Designing a minibinder for a tetratricopeptide repeat domain protein

The target is a tetratricopeptide repeat domain protein from Aphanothece sacrum.

Target sequence: MIYEIILNKTPEVEELEQKNAELTLIETELIQKELELTTLHAELHTFELDYLQIVGNCNTADYWRLKGNNFFIIEAYEEAILAYDKALAIQPNDEMTWTNRAKILGKLNRYEDAIYSYDRVLEINPDNYEAWCLKSHYNLVKFLLFNDSKIKKDIKI

Starting binder: MTKDEEYKERAEEFPEEFEEIADRFEEAQEDYYAGVDPEELEEKFEKVDEMNEEFDEEQKEFLKELRAER

Predicted complex (target, then binder):
């Protein structure tokens, strides 16, 4: 089969190879567009922070939330959490800030803190289906990692 | 059934599925401390691992559908 594909390509094989090349090109263009979009979002957030500093509006919930978002984009996760915590201290009923905090905590494997943040999301918006899904995911991961490793060592599973 | 009602039902099932997996694990854990036969324990924990894998895949697919619909 592989040998026949290499030496005696059928029209069907040639069509599949062309479609695969087209998909690869589309995937490459999509990756480039996603990178451009991420860069533009970071530039926009930086501009918003600079504007807020210029107009003297630097200690608001919005300022700290935007600062947290910029830290999140550059993967400065601990700094992002600290900024989000300052935003939430000013405005505790911010669904999006709690959600972003929870996502970062999940990435850091801080499952109890992520679940706590998703609980705050669900208090604000009980119809946040993504939060229900991710809360259940982190509950199970935390539960199994803690208990599974203790018992699996003893019974060698 | 509307799309929103479908997503709500599916989202509500995740906590129930988690609780079932956790209950099965807790039963197996209790059996472990009670000294139940290791071969029986292995089967129970393998079942929990299977359910966890299915749960994880269901959640990934659900999130993919939510994000695609926006």
């Amino acid at each position: 089969m592989i040998y026949e594909i290499i030496l005696n390509k059928t029209p069907e094989v040639e069509e599949l190879e062309q479609k695969n090349a087209e998909l690869t090109l589309i995937e490459t263009e999509l990756i480039q567009k996603e990178l451009e979009l991420t860069t533009l979002h970071a530039e926009l957030h930086t501009f918003e922070l600079d504007y807020l500093q210029i107009v003297g509006n630097c200690n608001t919930a919005d300022y700290w939330r935007l600062k947290g978002n910029n830290f999140f984009i550059i993967e400065a996760y601990e700094e992002a959490i600290l900024a989000y915590d300052k935003a939430l201290a000013i405005q505790p009923n911010d669904e999006m800030t709690w959600t972003n905090r929870a996502k970062i905590l999940g990435k850091l494997n801080r499952y109890e803190d992520a679940i706590y943040s998703y609980d705050r999301v669900l208090e604000i918006n009980p119809d946040n289906y993504e939060a229900w899904c991710l809360k259940s995911h982190y509950n199970l991961v935390k539960f199994l990692l803690f208990n599974d490793s203790k018992i699996k060592k003893d019974i060698k599973i | 059934m509307t799309k929103d009602e479908e997503y709500k039902e599916r989202a509500e099932e995740f906590p129930e599925e988690f609780e079932e997996i956790a209950d099965r694990f807790e039963e197996a854990q209790e059996d472990y401390y009670a000294g139940v036969d290791p071969e029986e324990l292995e089967e129970k924990f393998e079942k929990v691992d299977e359910m966890n894998e299915e749960f994880d895949e269901e959640q990934k697919e659900f999130l993919k559908e939510l994000r695609a619909e926006r």

All structures and outcomes here come from model predictions, not from experiments.

1. Together, the binder substitutions p.Phe14Ala, p.Ala22Trp, p.Leu63Met and p.Arg67Leu are predicted to be deleterious. No reliable complex emerges. Alanine removes a ring that rests on target Cys133, tryptophan adds bulk beside target Phe143, and leucine cannot keep Arg67's salt bridge to target Glu130. Any of the four changes could be responsible.

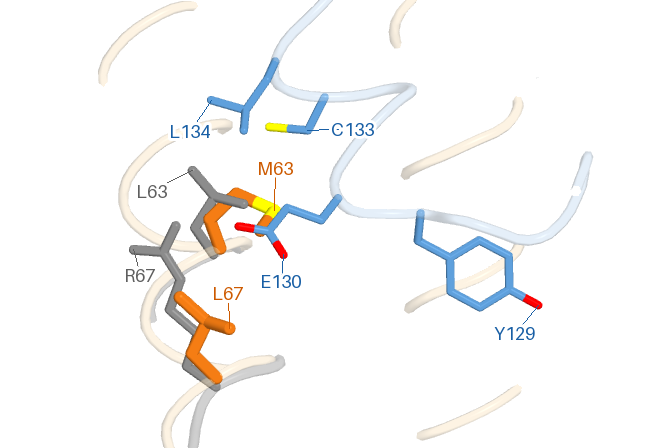
Binder p.Leu63Met and p.Arg67Leu, overlaid on the earlier pose near Glu130, Cys133 and Leu134, with old side chains gray, new ones orange and target residues blue. Dashes in these pictures mark polar contacts in a single prediction; some don't hold up in repeat predictions, and the text doesn't count them.

2. With p.Phe14Trp and p.Leu66Phe, predicted binding is weaker. In the current lead, still the starting design, these first- and second-helix positions touch target Cys133 and Tyr129/Glu130, respectively. Both side chains grow, so crowding may explain why the variant finds no dependable pose.

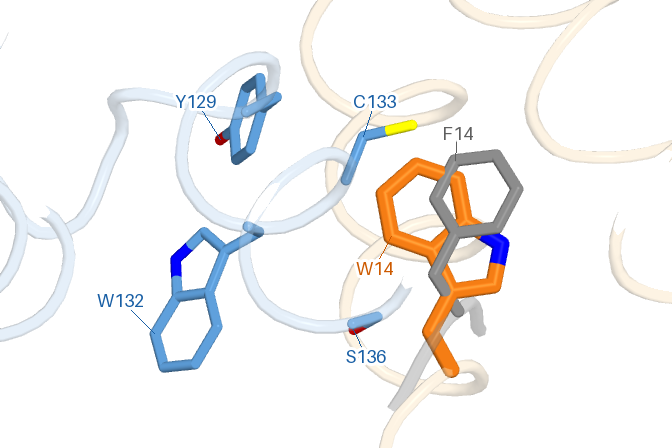
Binder p.Phe14Trp near target Tyr129, Trp132 and Cys133.

3. The pair p.Ala11Arg and p.Phe25Met is expected to hurt. A long, charged side chain replaces a methyl group against target Tyr129, and a flexible one replaces the ring on target Phe143, Leu144, Asn147 and Asp148. Either might spoil the fit, and the binder's placement becomes uncertain.

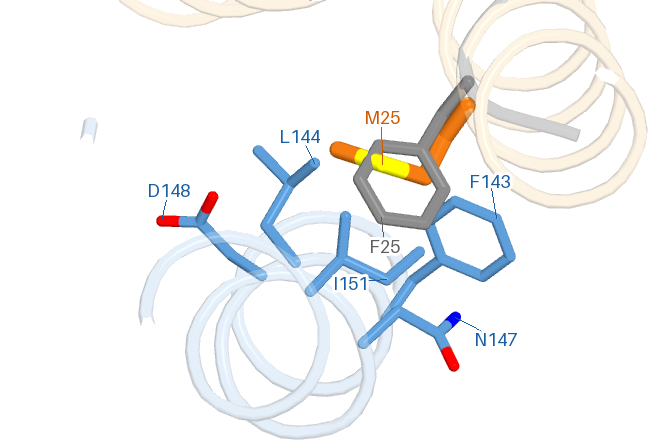
Binder p.Phe25Met, overlaid on the earlier pose, near target Phe143, Leu144 and Asn147.

4. A variant carrying p.Tyr7Phe, p.Phe18Ile, p.Tyr32Asn and p.Leu66Tyr is expected to be a weaker binder. It gives up the rings that meet target Asn139 and Leu140 (Phe18) and Ile151, Asp154 and Ile155 (Tyr32), and alters two neighbors of target Tyr129. With no trustworthy pose, the effects cannot be separated.

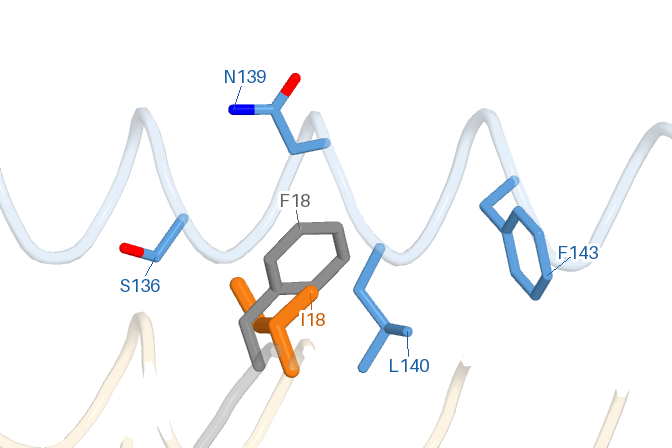
Binder p.Phe18Ile near target Asn139, Leu140 and Phe143.

5. Combining p.Phe14Ile with p.Arg67Lys is predicted to be deleterious. The binder no longer settles convincingly, although isoleucine keeps a nonpolar group for target Cys133 and lysine a positive charge for target Glu130. Shape may matter as well as chemical class.

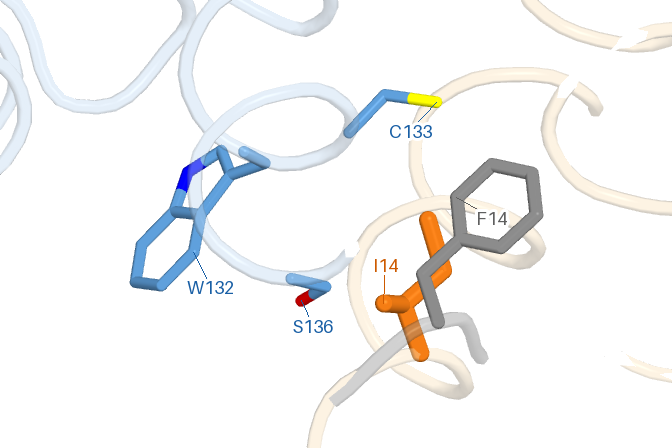
Binder p.Phe14Ile near target Trp132, Cys133 and Ser136.

6. On its own, p.Tyr32Leu is expected to hurt. Binder Tyr32 lies against target Ile151 and Ile155 and hydrogen-bonds to Asp154, whereas the leucine variant has no credible pose. The position seems to need tyrosine's ring, its hydroxyl or both.

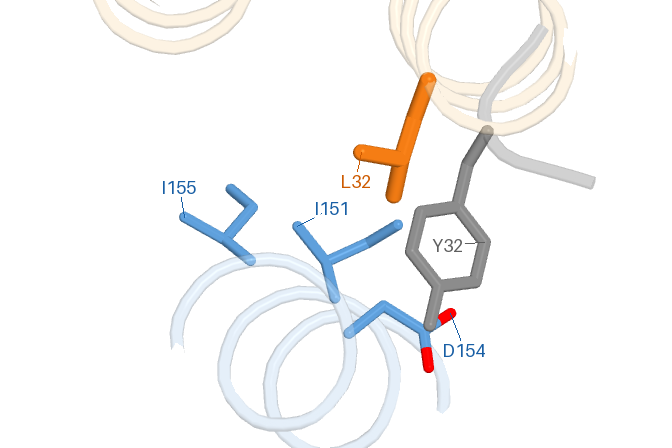
Binder p.Tyr32Leu near target Ile151, Asp154 and Ile155.

7. For p.Tyr7Phe with p.Leu66Met, predicted binding is weaker. Both binder positions flank target Tyr129; one loses a hydroxyl and the other its branching. The old contacts do not explain why such mild changes leave the complex unresolved.

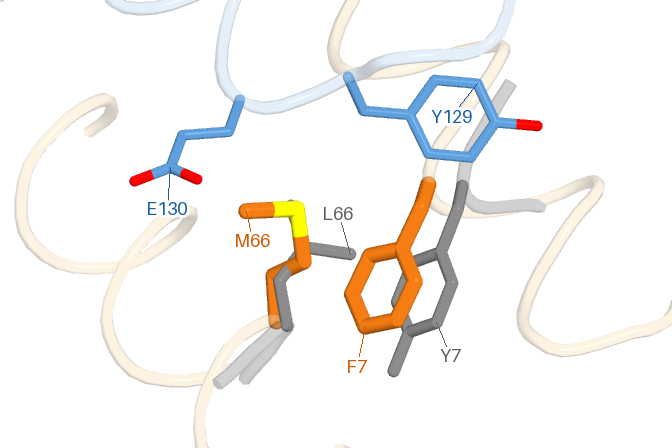
Binder p.Leu66Met and p.Tyr7Phe near target Tyr129 and Glu130.

8. The substitutions p.Glu12Leu and p.Glu26Leu are predicted to be beneficial. On the first helix, Leu12 reaches target Trp132, where glutamate had no stable contact, and Leu26 keeps the contact with target Phe143. Binder Phe45 also picks up target Lys152. Leucine probably suits these aromatic surfaces better than a carboxylate, which is costly to bury. The pair enters the current lead.

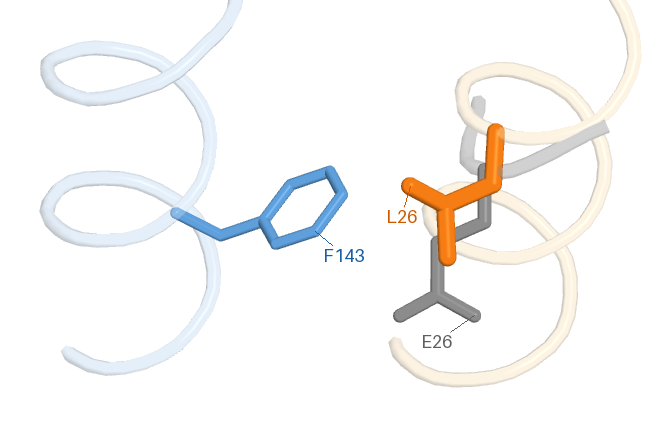
Binder p.Glu26Leu beside target Phe143.

9. Adding p.Asn52Gln is expected to help. On the second helix, Asn52 only grazes target Leu140 and Leu144, while Gln52 sits against Leu144. The extra methylene plausibly supplies the missing reach, and this variant becomes the current lead.

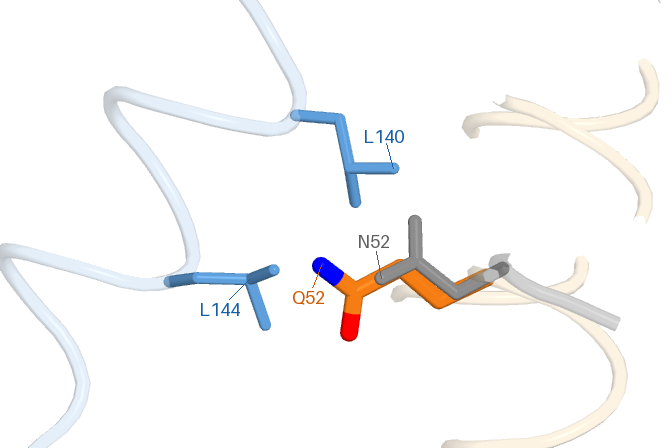
Binder p.Asn52Gln near target Leu140 and Leu144.

10. With p.Phe45Trp and p.Glu46Asp, the design is expected to be a stronger binder. Trp45 keeps target Ile151 and Ile155 but loses Lys152, and position 46 has no lasting contact before or after. Binder Phe25 gains target Leu144, yet Tyr32 loses target Ile151 and the Asp154 hydrogen bond, and Leu41 leaves target Ile155. These mixed changes offer no clear explanation. Both substitutions are kept.

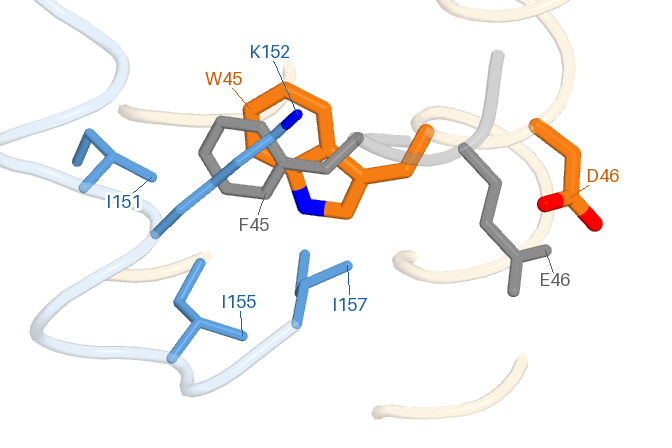
Binder p.Phe45Trp and p.Glu46Asp near target Ile151, Lys152 and Ile155.

11. The set p.Asp4Asn, p.Leu12Trp, p.Gln29Glu and p.Leu63Arg is predicted to be strongly deleterious. It alters the binder's contacts with target Tyr129, Trp132, Ile151 and Glu130/Cys133, respectively, and no reliable pose remains. New charges at 29 and 63 could disrupt nonpolar packing, though bulk at 12 is also suspect.

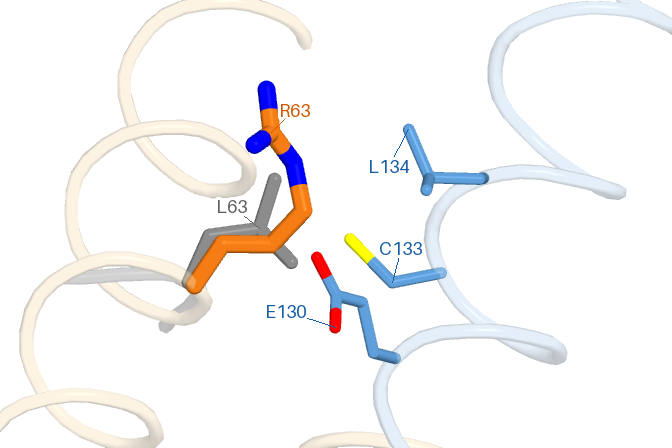
Binder p.Leu63Arg near target Glu130, Cys133 and Leu134.

12. By itself, p.Glu58Asp is predicted to be neutral. Neither side chain makes a persistent target contact, and the charge is conserved. The current lead stays as it is.

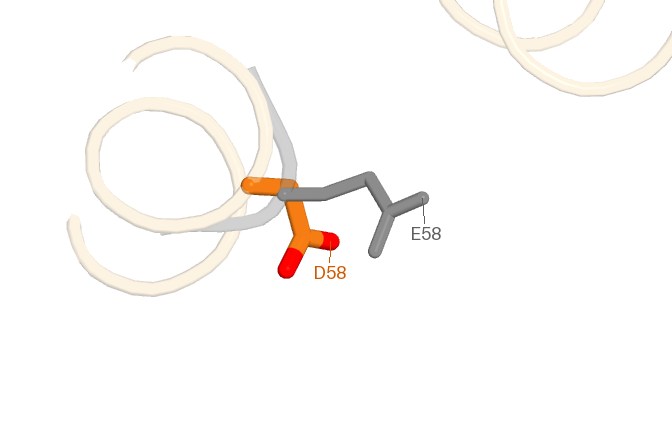
Binder p.Glu58Asp, with no target residue close enough to draw.

13. After p.Leu12Arg, p.Phe25Tyr, p.Trp45Phe and p.Glu58Asp, predicted binding is much weaker. Arg12 trades packing on target Trp132 for a salt bridge to Asp127. Tyr25 loses target Leu144 but hydrogen-bonds to the backbone of Asn147 and Asp148. Phe45 regains target Lys152, Tyr32 recovers target Ile151 and Asp154, and Asp58 remains out of contact. The added polar interactions may not repay the lost nonpolar packing.

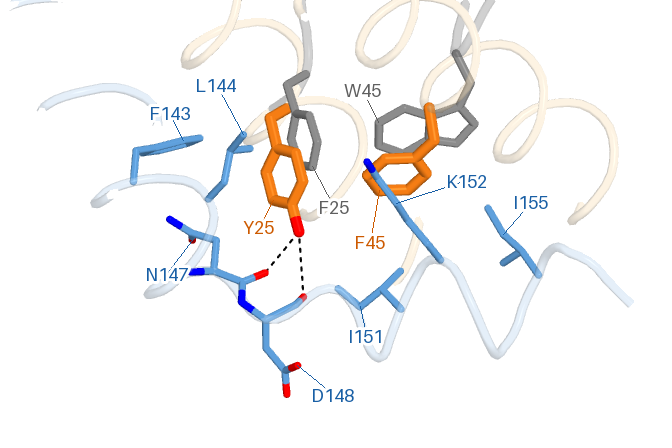
Binder p.Phe25Tyr and p.Trp45Phe near target Phe143, Leu144, Asn147 and Ile151.

14. The single substitution p.Lys8Ala is expected to hurt greatly. Binder Lys8 forms a salt bridge with target Asp127 and lies along Tyr129. Alanine does neither, and the binder adopts another pose in which Ala8 just brushes target Tyr51. Lysine's charge and long aliphatic stem probably help fix the orientation.

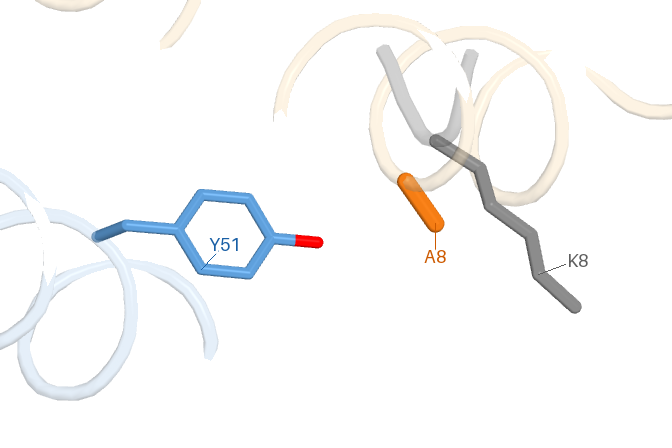
Binder p.Lys8Ala near target Tyr51, with the old binder overlaid on the new pose.

15. A design with p.Trp45Ser and p.Leu63Glu is expected to be a far weaker binder. Serine removes the ring from target Ile151 and Ile155, while glutamate brings a like charge to a position touching target Glu130. Either could explain the lack of a convincing complex.

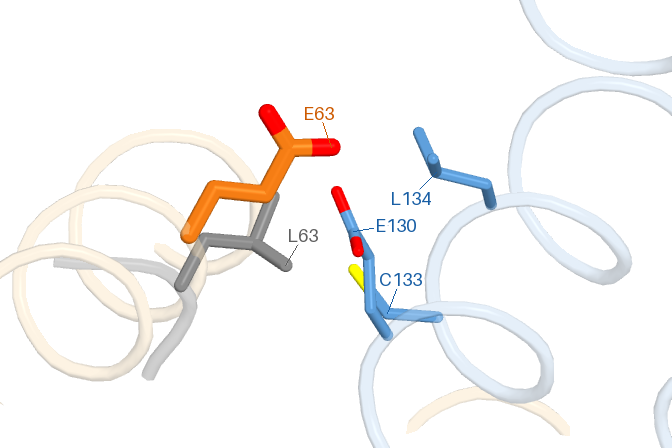
Binder p.Leu63Glu near target Glu130, Cys133 and Leu134.

16. Together, p.Glu17Asp, p.Gln59Thr, p.Glu69Ala and p.Arg70Gln are predicted to be beneficial. Thr59 still touches target Cys133, but loses glutamine's backbone hydrogen bond there and its contact with His137. Meanwhile, binder Phe55 gains target His137 and Leu63 gains target Leu134, so the shorter residue may let its neighbors approach. Positions 17 and 69 stay out of contact, and 70 loses a glancing touch with target Glu130. All four enter the current lead, with none individually credited.

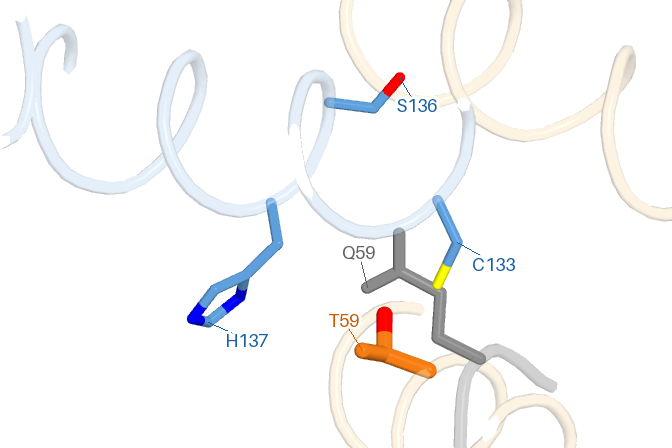
Binder p.Gln59Thr near target Cys133, Ser136 and His137.

17. With p.Leu12Trp and p.Tyr32Phe, predicted binding is far weaker. The current lead uses these positions against target Trp132 and Ile155, and the variant cannot be placed reliably. Trp12 also appears in step 11, which hints at crowding, but the missing hydroxyl at 32 may contribute.

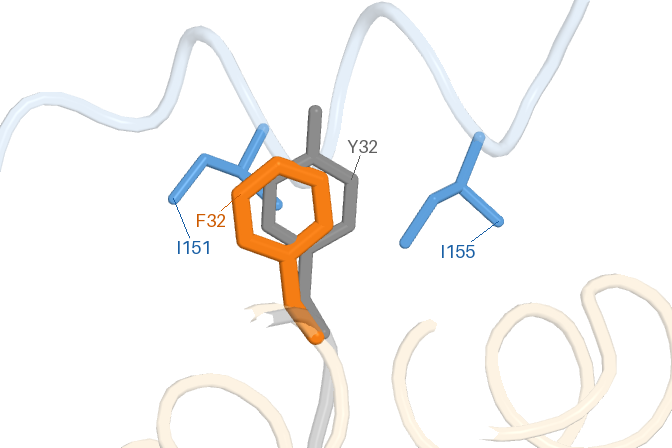
Binder p.Tyr32Phe, overlaid on the earlier pose, near target Ile151 and Ile155.

The best design carries the substitutions from steps 8, 9, 10 and 16. It is expected to be a far stronger binder than the start, and its interface is predicted with confidence.

Final binder: MTKDEEYKERALEFPEDFEEIADRFLEAQEDYYAGVDPEELEEKWDKVDEMQEEFDEETKEFLKELRAAQ

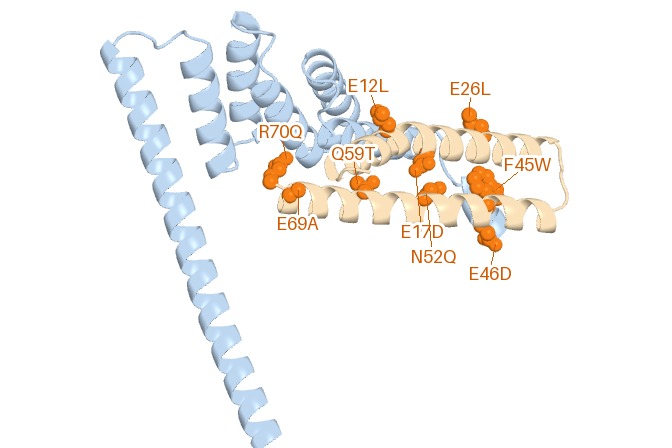
The final complex, with the target pale blue, the binder pale orange and side chains that differ from the start as orange spheres.

The predictions favor two binder helices presenting a largely nonpolar face to the target's helical surface. Around target Tyr129 and Trp132, they favor Asp4 for hydrogen bonding, Tyr7, small Ala11, Leu12 and Pro15 for packing, and Lys8 for its salt bridge to target Asp127. Binder Phe14, compact Thr59, Phe62 and Leu63 surround target Cys133, with Leu66 beside target Tyr129 and Glu130.

Target Leu140, Phe143 and Leu144 are met by the binder's aromatic Phe18, Phe25 and Phe55, aliphatic Ile21, Ala22 and Leu26, and the extended Gln52. Binder Tyr32 covers target Ile155. Trp45 is retained, although it has no steady contact in the final model.

The clearest changes to avoid, each predicted to hurt alone, are alanine at binder position 8 and leucine at 32. Combined substitutions also caution against charge at 63, tryptophan or arginine at 12, and replacing Phe14, Phe25 or Leu66. Overall, the predictions favor close nonpolar packing over simply adding polar contacts.